# Fitting a nanobody to a pentatricopeptide repeat protein

The surface this nanobody covered was a patch of helices and adjoining loops on a pentatricopeptide repeat-containing protein from Stephania. The helices offered hydrophobic side chains to lean on, while the loops exposed backbone groups able to form hydrogen bonds.

Target sequence: MIGGLAQHGHGREALNMFNHMLKEGVSPNHVALVSVLCACNHAGLVTEAKQYFSSMEESFGVEPKQEHYACMIDLLGRAGRLDEAMELVDNMPFEVTAPVWGCPPWCLKNS

Starting nanobody: QVQLVETGGGLVQPGGSLKLSCAASGSVSSIYQAGWYRQAPGKQRELVATMIGIIVVESEDSVKGRFTISRDNAKNTVYLQMNSLKPEDTAVYYCNARISRYDYEQYWGQGTQVTVSS

A model of the two together, with the target as the first chain:
């Protein structure tokens, strides 16, 4: 991957835009939260992702859906935090399907 | 109605630490956005740190690494841990909050004095 934008540009842009949204007092929606979790996933930012995920329902009023859980589980798994990943799997409030394991297609660089 | 009450201010020597608390009471189920501001004599009120939920959104450069904003949602309380205090940190510290992401009304506490002197 050549060039800064092609490597981490989209992920960095999503994180910057999300932070700007928060500074402006705008509450993020479902799409913004998928985007920021995906960016954290690609960058390996476990601590930040956990903060955003835990804030979704209580602070932003956005119920975590399959794609949010998938991003978190994938990030934790790839970071070697398997106990935490399995805890999320066990605590999911919905039926698990085979495609939910891993980041949603739009989170993946080649999707 | 929502009331914010700051506590934890006082006199401290340079290099010392203080932890400020801001308790929200009244018709409040949660705090959406919270912040700490300060005003030194003869100066305008300035931002110290803000957070939405548990996410720190902004922190003034001069306090980065020394001050940490945090919160306890169960107690509807916001904190400011101040370490390595300097005389220039002397000010009245105010907490500020928005209670709902749907409501832009801001509530302010009465302020608590922090004095750093040798």
């Amino acid at each position: 991957m050549i060039g800064g934008l092609a490597q981490h540009g989209h992920g960095r842009e999503a994180l910057n835009m999300f932070n700007h949204m928060l500074k402006e007092g705008v509450s993020p929606n479902h799409v913004a939260l998928v985007s920021v979790l995906c960016a954290c996933n690609h960058a390996g930012l476990v601590t930040e992702a956990k903060q955003y995920f835990s804030s979704m329902e209580e602070s932003f009023g956005v119920e975590p859906k399959q794609e949010h859980y998938a991003c978190m589980i994938d990030l934790l798994g790839r970071a070697g935090r398997l106990d935490e990943a399995m805890e999320l799997v066990d605590n999911m409030p919905f039926e698990v399907t085979a495609p939910v394991w891993g980041c949603p297609p739009w989170c993946l660089k080649n999707s | 109605q929502v009331q914010l009450v700051e506590t934890g201010g006082g006199l401290v020597q340079p290099g010392g630490s203080l932890k400020l608390s801001c308790a929200a009471s009244g018709s409040v189920s949660s705090i959406y956005q919270a912040g700490w501001y300060r005003q030194a004599p003869g100066k305008q009120r300035e931002l110290v740190a803000t957070m939405i939920g548990i996410i720190v959104v902004e922190s003034e450069d001069s306090v980065k690494g020394r001050f940490t904003i945090s919160r306890d949602n169960a107690k509807n309380t916001v904190y400011l841990q101040m370490n390595s205090l300097k005389p220039e940190d002397t000010a009245v510290y105010y907490c500020n909050a928005r209670i709902s992401r749907y409501d832009y009304e801001q509530y302010w506490g009465q302020g608590t004095q922090v004095t750093v002197s040798s």

The binder's second complementarity-determining loop, CDR2, began by laying Ile52, Ile54, Ile55 and Val57 across target Leu22, Lys23, Gln51, Tyr52 and Phe60, with CDR1 and CDR3 touching down nearby. Numbering runs sequentially along each chain and follows no antibody scheme.

Each variant was built on, and compared with, the best design so far, called the baseline. All structures and verdicts here came from computation, not from measurement.

## Variant 1

According to the prediction, p.Ile52Val + p.Arg98Gln + p.Arg101Trp made the binder worse at holding the target. Ile52 had rested on target Leu22 and Phe60, while CDR3's Arg98 and Arg101 had hydrogen-bonded to the target backbone at Gly25 and Phe60, respectively. No reliable pose emerged, so lost packing and lost hydrogen bonds both remained possible causes.

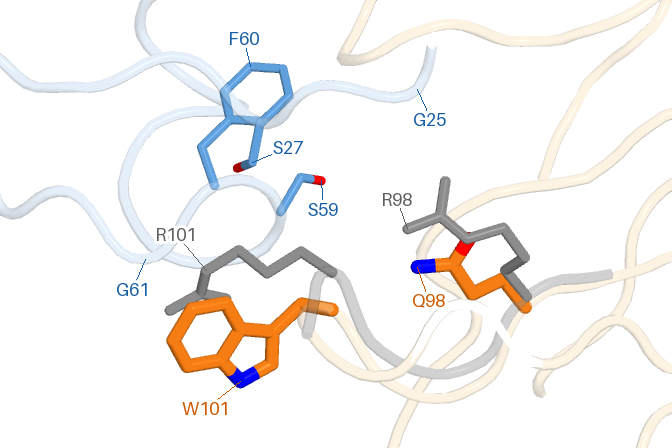
Replacements p.Arg101Trp and p.Arg98Gln, overlaid on the earlier pose near target Gly25 and Phe60, with old side chains gray, new ones orange and target residues blue. Throughout, dashed lines are the polar contacts of just the one model drawn; the text goes by what most predictions agree on, which may be fewer bonds.

## Variant 2

The CDR2 pair p.Ile52Met + p.Val57Leu was predicted to bind more loosely than the baseline. Both original residues had touched target Leu22, and the variant could not be placed with confidence. The new side chains were still hydrophobic, which suggested that shape mattered too.

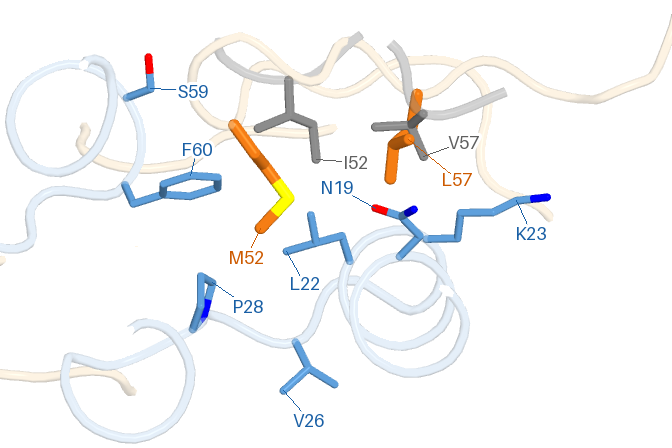
Replacements p.Ile52Met and p.Val57Leu beside target Leu22, Lys23 and Phe60.

## Variant 3

Swapping in p.Tyr32Phe + p.Gly53Tyr gave a weaker predicted binder. CDR1's Tyr32 had leaned on target Ser59, which CDR2's Gly53 only grazed. Removing a hydroxyl or adding a bulky ring might have disturbed that corner, but the pose was too uncertain to tell.

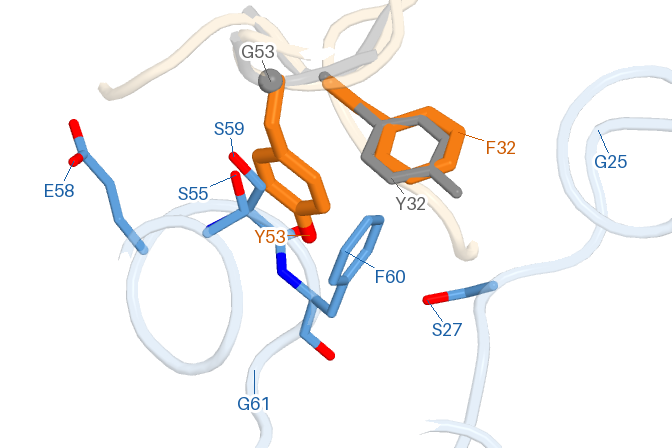
Replacements p.Tyr32Phe and p.Gly53Tyr, overlaid on the earlier pose near target Ser59 and Phe60.

## Variant 4

The computed consequence of p.Tyr32Gly + p.Arg101Lys for complex formation was a loss. Glycine removed the ring that had met target Ser59. Lysine kept the charge but lacked the guanidinium group of Arg101, which had bonded to target Phe60's backbone. With no dependable pose, either could have been responsible.

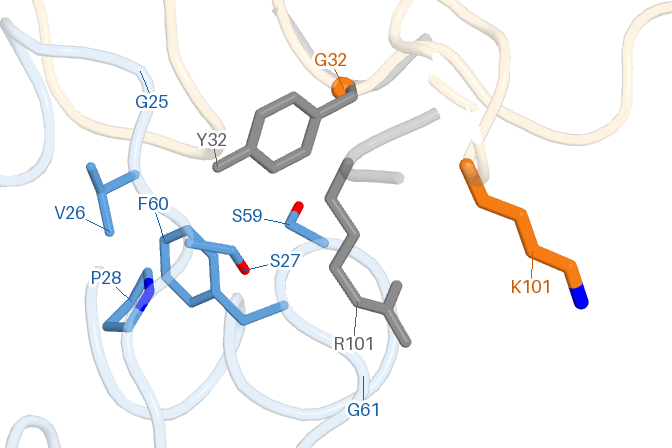
Replacements p.Arg101Lys and p.Tyr32Gly, overlaid on the earlier pose near target Ser59, Phe60 and Gly61.

## Variant 5

For p.Ile52Trp + p.Val57Ile, predicted binding was higher, and this became the baseline. In CDR2, tryptophan kept the contacts with target Leu22 and Phe60, reached Gly25, Val26 and Ser27, and hydrogen-bonded to Leu22's backbone. Ile57 touched target Leu22 and Lys23, as valine had.

The pose shifted, bringing binder Leu47 onto target Lys23, Ile55 onto target Gln51, and Gln106 into a hydrogen bond with target Gly25's backbone, while Arg101 stopped packing against target Phe60. The broad indole ring plausibly helped, though it was not tested alone.

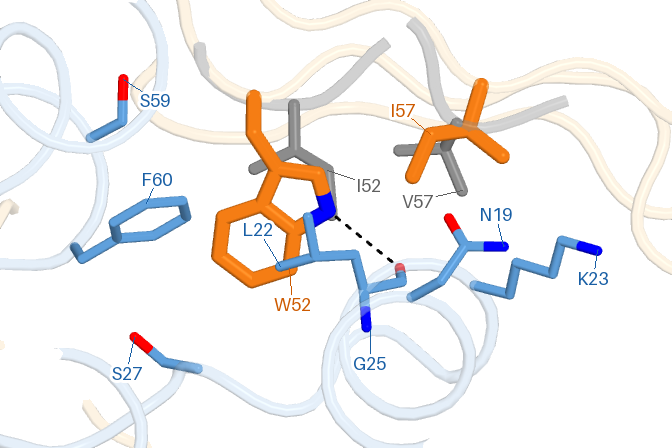
Replacements p.Ile52Trp and p.Val57Ile beside target Leu22, Lys23, Gly25 and Phe60.

## Variant 6

In the prediction, p.Gly53Arg + p.Ile55Tyr left the binder far worse at holding the target. Gly53's backbone had bonded to target Ser59, and Ile55 had nestled against target Gln51, Tyr52 and Phe60. No trustworthy pose remained. Larger side chains may have crowded a CDR2 already carrying Trp52.

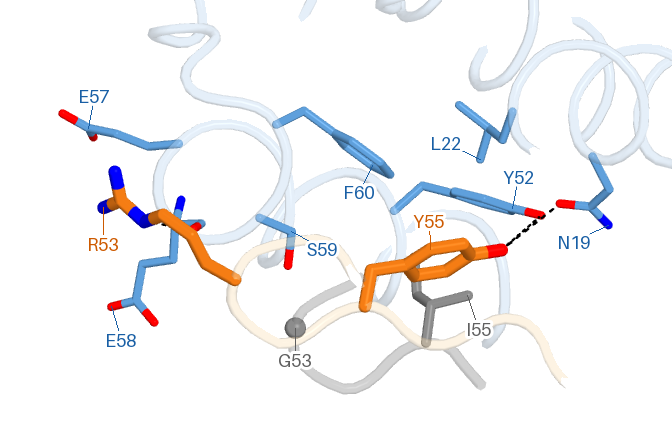
Replacements p.Ile55Tyr and p.Gly53Arg near target Tyr52, Ser59 and Phe60.

## Variant 7

With p.Ile54Met + p.Tyr102Lys, modelled binding was probably indistinguishable from the baseline, which stayed in place. CDR2's Ile54 had lain against target Gln51, whereas methionine merely brushed target Ser59. CDR3 position 102 had no consistent contact either way. The contact made by Ile54 therefore looked dispensable.

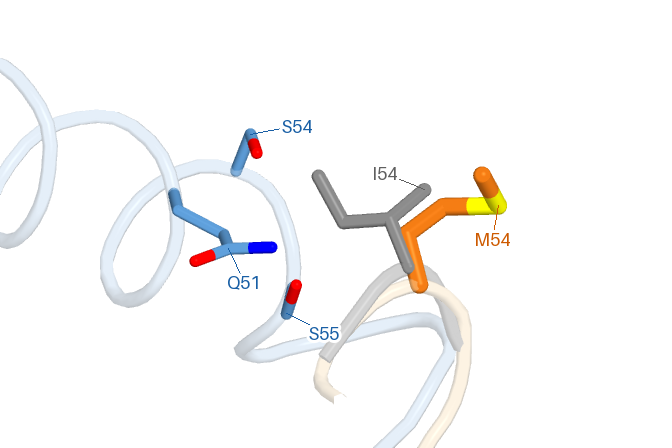
Replacement p.Ile54Met near target Gln51, Ser54 and Ser55.

## Variant 8

Swapping in p.Gly53Leu + p.Ile55Tyr produced a far weaker predicted binder. The CDR2 contacts with target Ser59, Gln51, Tyr52 and Phe60 gave way to an unresolved pose. Leucine fared like arginine in variant 6, so charge at binder position 53 was unlikely to be the whole problem.

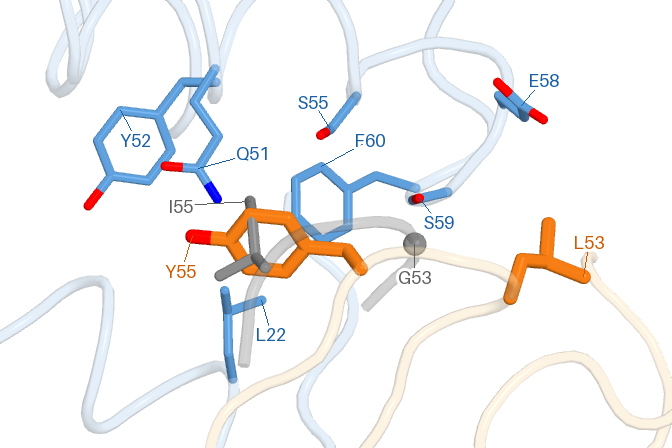
Replacements p.Ile55Tyr and p.Gly53Leu near target Gln51, Tyr52, Ser59 and Phe60.

## Variant 9

The predicted effect of p.Trp52Thr + p.Arg101Asn on complex formation was a large loss. Threonine was probably too small to span target Leu22, Phe60 and the Gly25 loop as tryptophan had, and asparagine shortened the CDR3 residue that had touched target Gly61. No convincing pose was available to separate the effects.

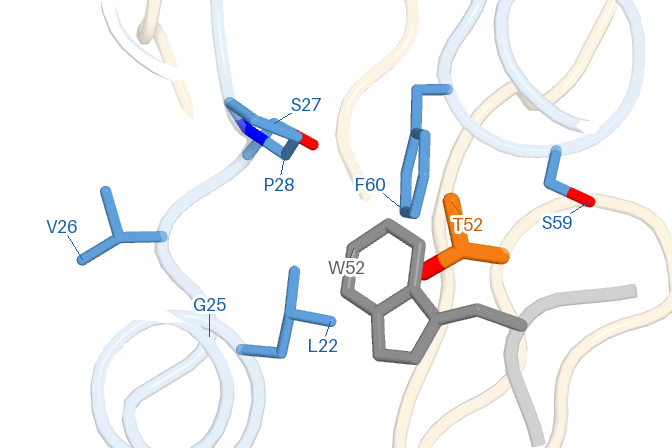
Replacement p.Trp52Thr beside target Leu22, Gly25, Val26 and Phe60.

## Variant 10

For p.Thr50Trp + p.Trp52Leu, computed binding was far lower. The pair removed CDR2's well-connected indole and put one at position 50, where threonine had only skimmed target Leu22. The binder's placement became uncertain, suggesting that bulk could not simply be moved along the loop.

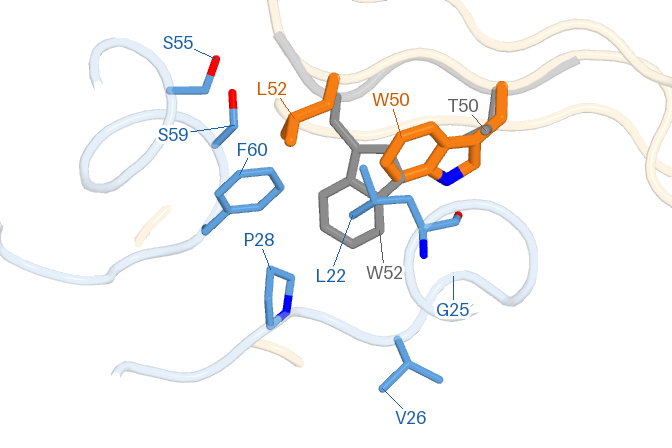
Replacements p.Trp52Leu and p.Thr50Trp, overlaid on the earlier pose near target Leu22 and Phe60.

## Variant 11

According to the prediction, p.Trp52Ile + p.Gly53Arg + p.Ile55Tyr made the binder about as good at holding the target as before. CDR2, however, moved to a different, hydrophobic patch. Ile52 met target Leu82, Ala85, Met86 and Val89; Arg53 met target Val89; and Tyr55 lay among target residues including Ile73, Met92 and Val100. A similar verdict thus concealed another pose, and the variant was not carried forward.

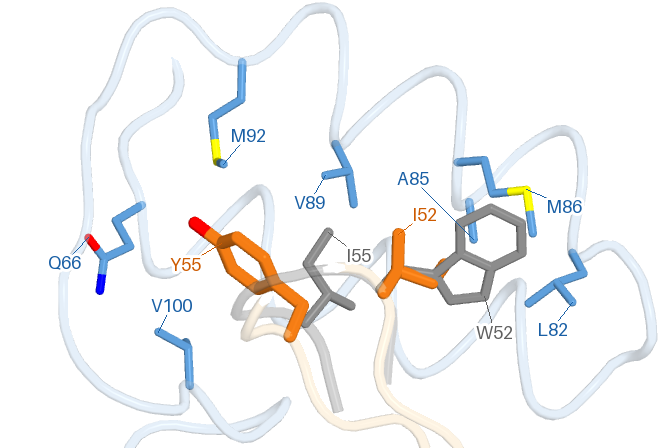
Replacements p.Trp52Ile and p.Ile55Tyr near target Leu82, Met86 and Val89, with the old binder overlaid on the new pose.

## Variant 12

The combination p.Trp52Ile + p.Ile55Tyr + p.Ser100Asp was expected to bind far more loosely than the baseline. It reshaped the CDR2 residues around target Phe60 and added a negative charge in CDR3, where Ser100 had made no lasting contact. No credible pose resulted, and the contacts did not identify the cause.

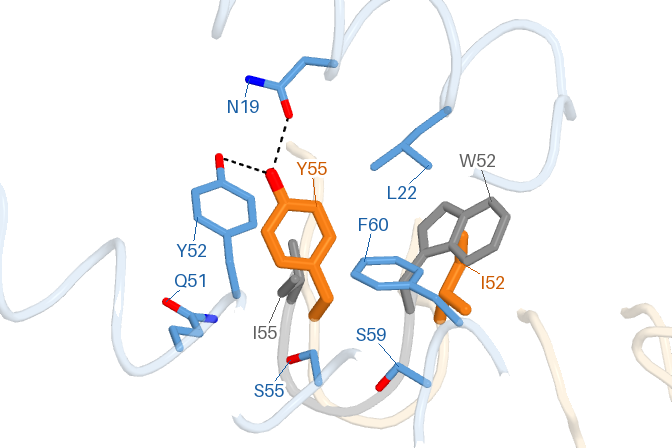
Replacements p.Ile55Tyr and p.Trp52Ile near target Leu22, Tyr52 and Phe60.

## Variant 13

Swapping in p.Trp52Ile + p.Ile54Asn + p.Ile55Tyr gave a far stronger predicted binder and a new baseline. Ile52 covered target Leu22 and Phe60. Tyr55 pressed against target Leu22, Tyr52 and Phe60 and hydrogen-bonded to target Asn19 and Tyr52, as suits a ring with a polar tip. Position 54 traded packing at target Gln51 for a bond from its own backbone to target Ser59.

CDR1's Tyr32 and Gln33 gained bonds to the target backbone at Phe60 and Leu22, respectively, while binder Gln106 lost its bond. Variant 12 had shared Ile52 and Tyr55, so the gain apparently depended on adding Asn54, keeping Ser100, or both.

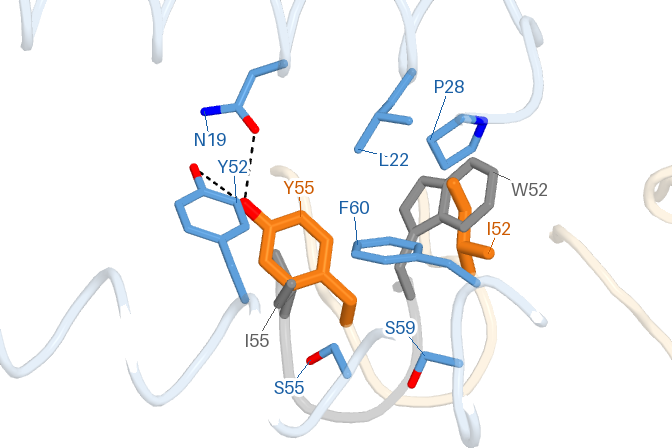
Replacements p.Ile55Tyr and p.Trp52Ile near target Asn19, Leu22, Tyr52 and Phe60.

## Variant 14

The modelled consequence of p.Tyr32Trp + p.Ile57Val + p.Tyr104Ile was a large loss in complex formation. Trp32 lost tyrosine's packing and hydrogen bond at target Phe60. CDR3's Tyr104 had covered target Gly25 and Val26 and bonded to Ser27's backbone, whereas isoleucine found no stable partner. Val57 preserved its position's contacts, making the tyrosine replacements the likelier causes.

Binder Tyr55, Arg98 and Arg101 also lost hydrogen bonds. New contacts, including a salt bridge from binder Glu60 to target Lys23, evidently did not compensate.

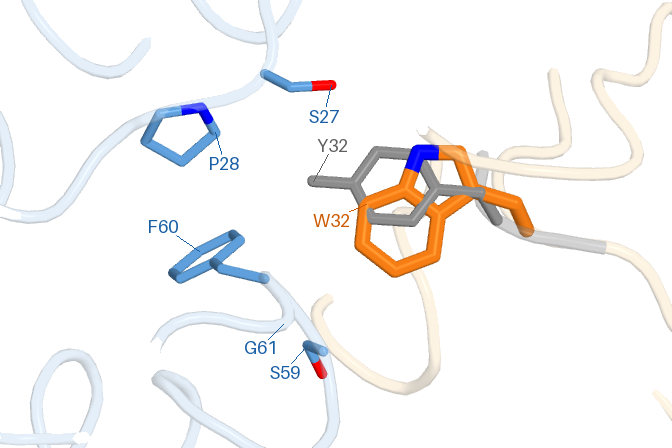
Replacement p.Tyr32Trp beside target Ser27, Ser59 and Phe60.

## Variant 15

For p.Tyr32Leu + p.Tyr104Ile, predicted binding was far lower, with no clear pose. Neither aliphatic side chain could reproduce the tyrosines' hydrogen bonds to the target backbone at Phe60 and Ser27. This reinforced the inference that at least one of these tyrosines mattered.

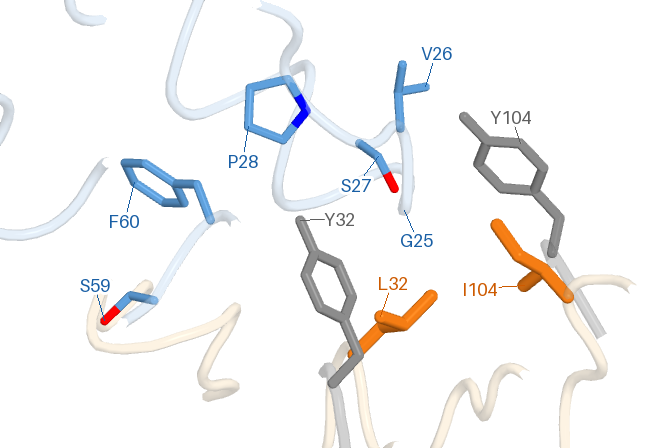
Replacements p.Tyr32Leu and p.Tyr104Ile, overlaid on the earlier pose near target Gly25, Ser27 and Phe60.

## Variant 16

By the prediction, p.Ile57Val + p.Tyr102Asp made the binder better at holding the target, and both were kept. Val57 still touched target Leu22 and Lys23, and CDR3 position 102 still had no regular partner.

Elsewhere, target Lys23 gained a hydrogen bond to binder Glu58's backbone and a salt bridge with framework Glu60. Arg101 settled against target Ser27, while Tyr55 lost its bond to target Asn19. The smaller valine may have let the lysine approach, although an indirect effect of Asp102 was also possible.

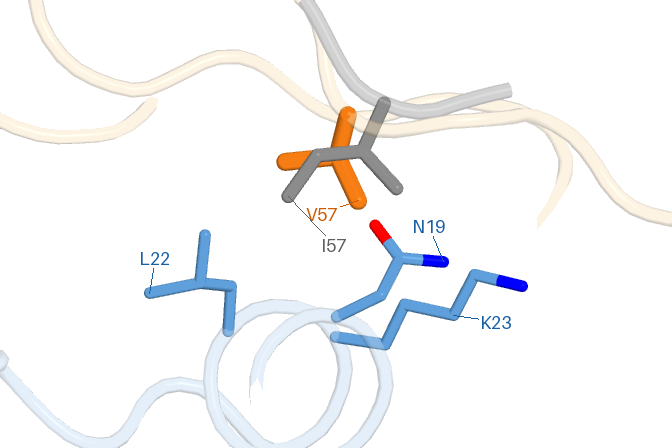
Replacement p.Ile57Val beside target Asn19, Leu22 and Lys23.

## Variant 17

With p.Ala34Ser + p.Gly53Arg, computed binding was probably level with the baseline, and neither was kept. CDR1 position 34 had no persistent contact before or after. Where glycine had grazed target Ser59, Arg53 rested against it and bonded to target Glu58's backbone. Those gains were perhaps offset, as Asn54 lost its bond to target Ser59 and Tyr32 left target Ser27.

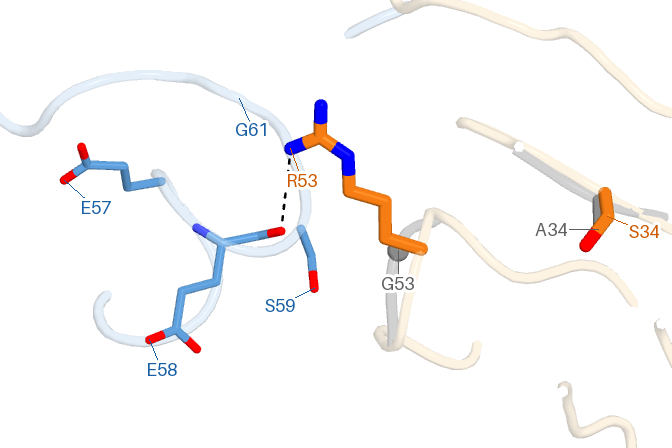
Replacements p.Gly53Arg and p.Ala34Ser, with target Glu58 and Ser59.

## Variant 18

Swapping in p.Tyr32Arg + p.Thr50Ile left a far weaker predicted binder in a different pose. Tyr32 had engaged target Ser27 and Phe60, but arginine lay against target Met86 and formed a salt bridge with Asp90. CDR2 position 50 went from skimming target Lys23 to contacting target Leu82. The new site apparently did not make up for the old one.

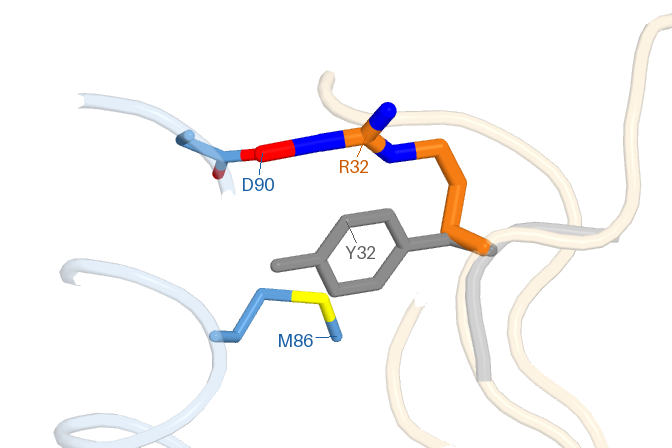
Replacement p.Tyr32Arg near target Met86 and Asp90, with the old binder overlaid on the new pose.

## What this target wants from a binder

The best design overall was variant 16: QVQLVETGGGLVQPGGSLKLSCAASGSVSSIYQAGWYRQAPGKQRELVATMIGNYVVESEDSVKGRFTISRDNAKNTVYLQMNSLKPEDTAVYYCNARISRDDYEQYWGQGTQVTVSS

It differed from the start by p.Ile54Asn + p.Ile55Tyr + p.Tyr102Asp, positions 52 and 57 having returned to their original residues. It was predicted to bind far better, with a confidently modelled interface.

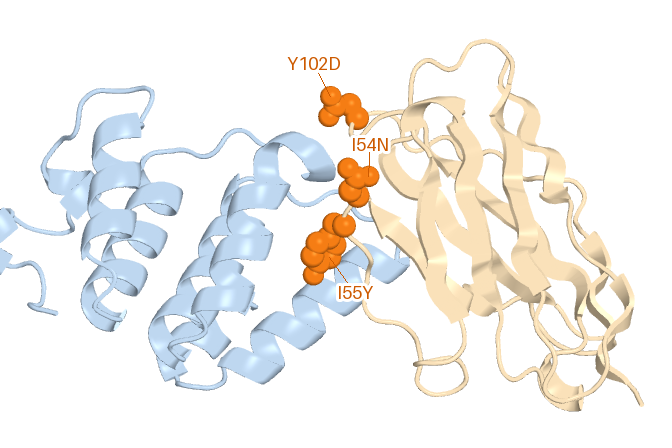
The whole final complex, with the target pale blue, the binder pale orange and side chains that differ from the start as orange spheres.

The predictions favored a hydrophobic CDR2 centre over target Leu22 and Phe60, built from branched Ile52, compact Val57 and aromatic Tyr55. That tyrosine was part of a gain only when it arrived with Ile52 and the small, polar Asn54. Beside this centre, target Lys23 was met by binder Leu47, the backbone of binder Glu58 and the negative charge of binder Glu60.

Around the rim, they favored side chains that hydrogen-bond to exposed target backbone: the binder's Tyr32, Gln33, Arg98, Arg101 and Tyr104. Binder position 102 tolerated either charge, while larger residues at 53 never accompanied a gain. The predictions argued against replacing Tyr32, Arg98, Arg101 or Tyr104, and against valine, methionine, threonine or leucine at binder position 52. Every such variant fared worse, though each also carried another replacement that could have shared the blame.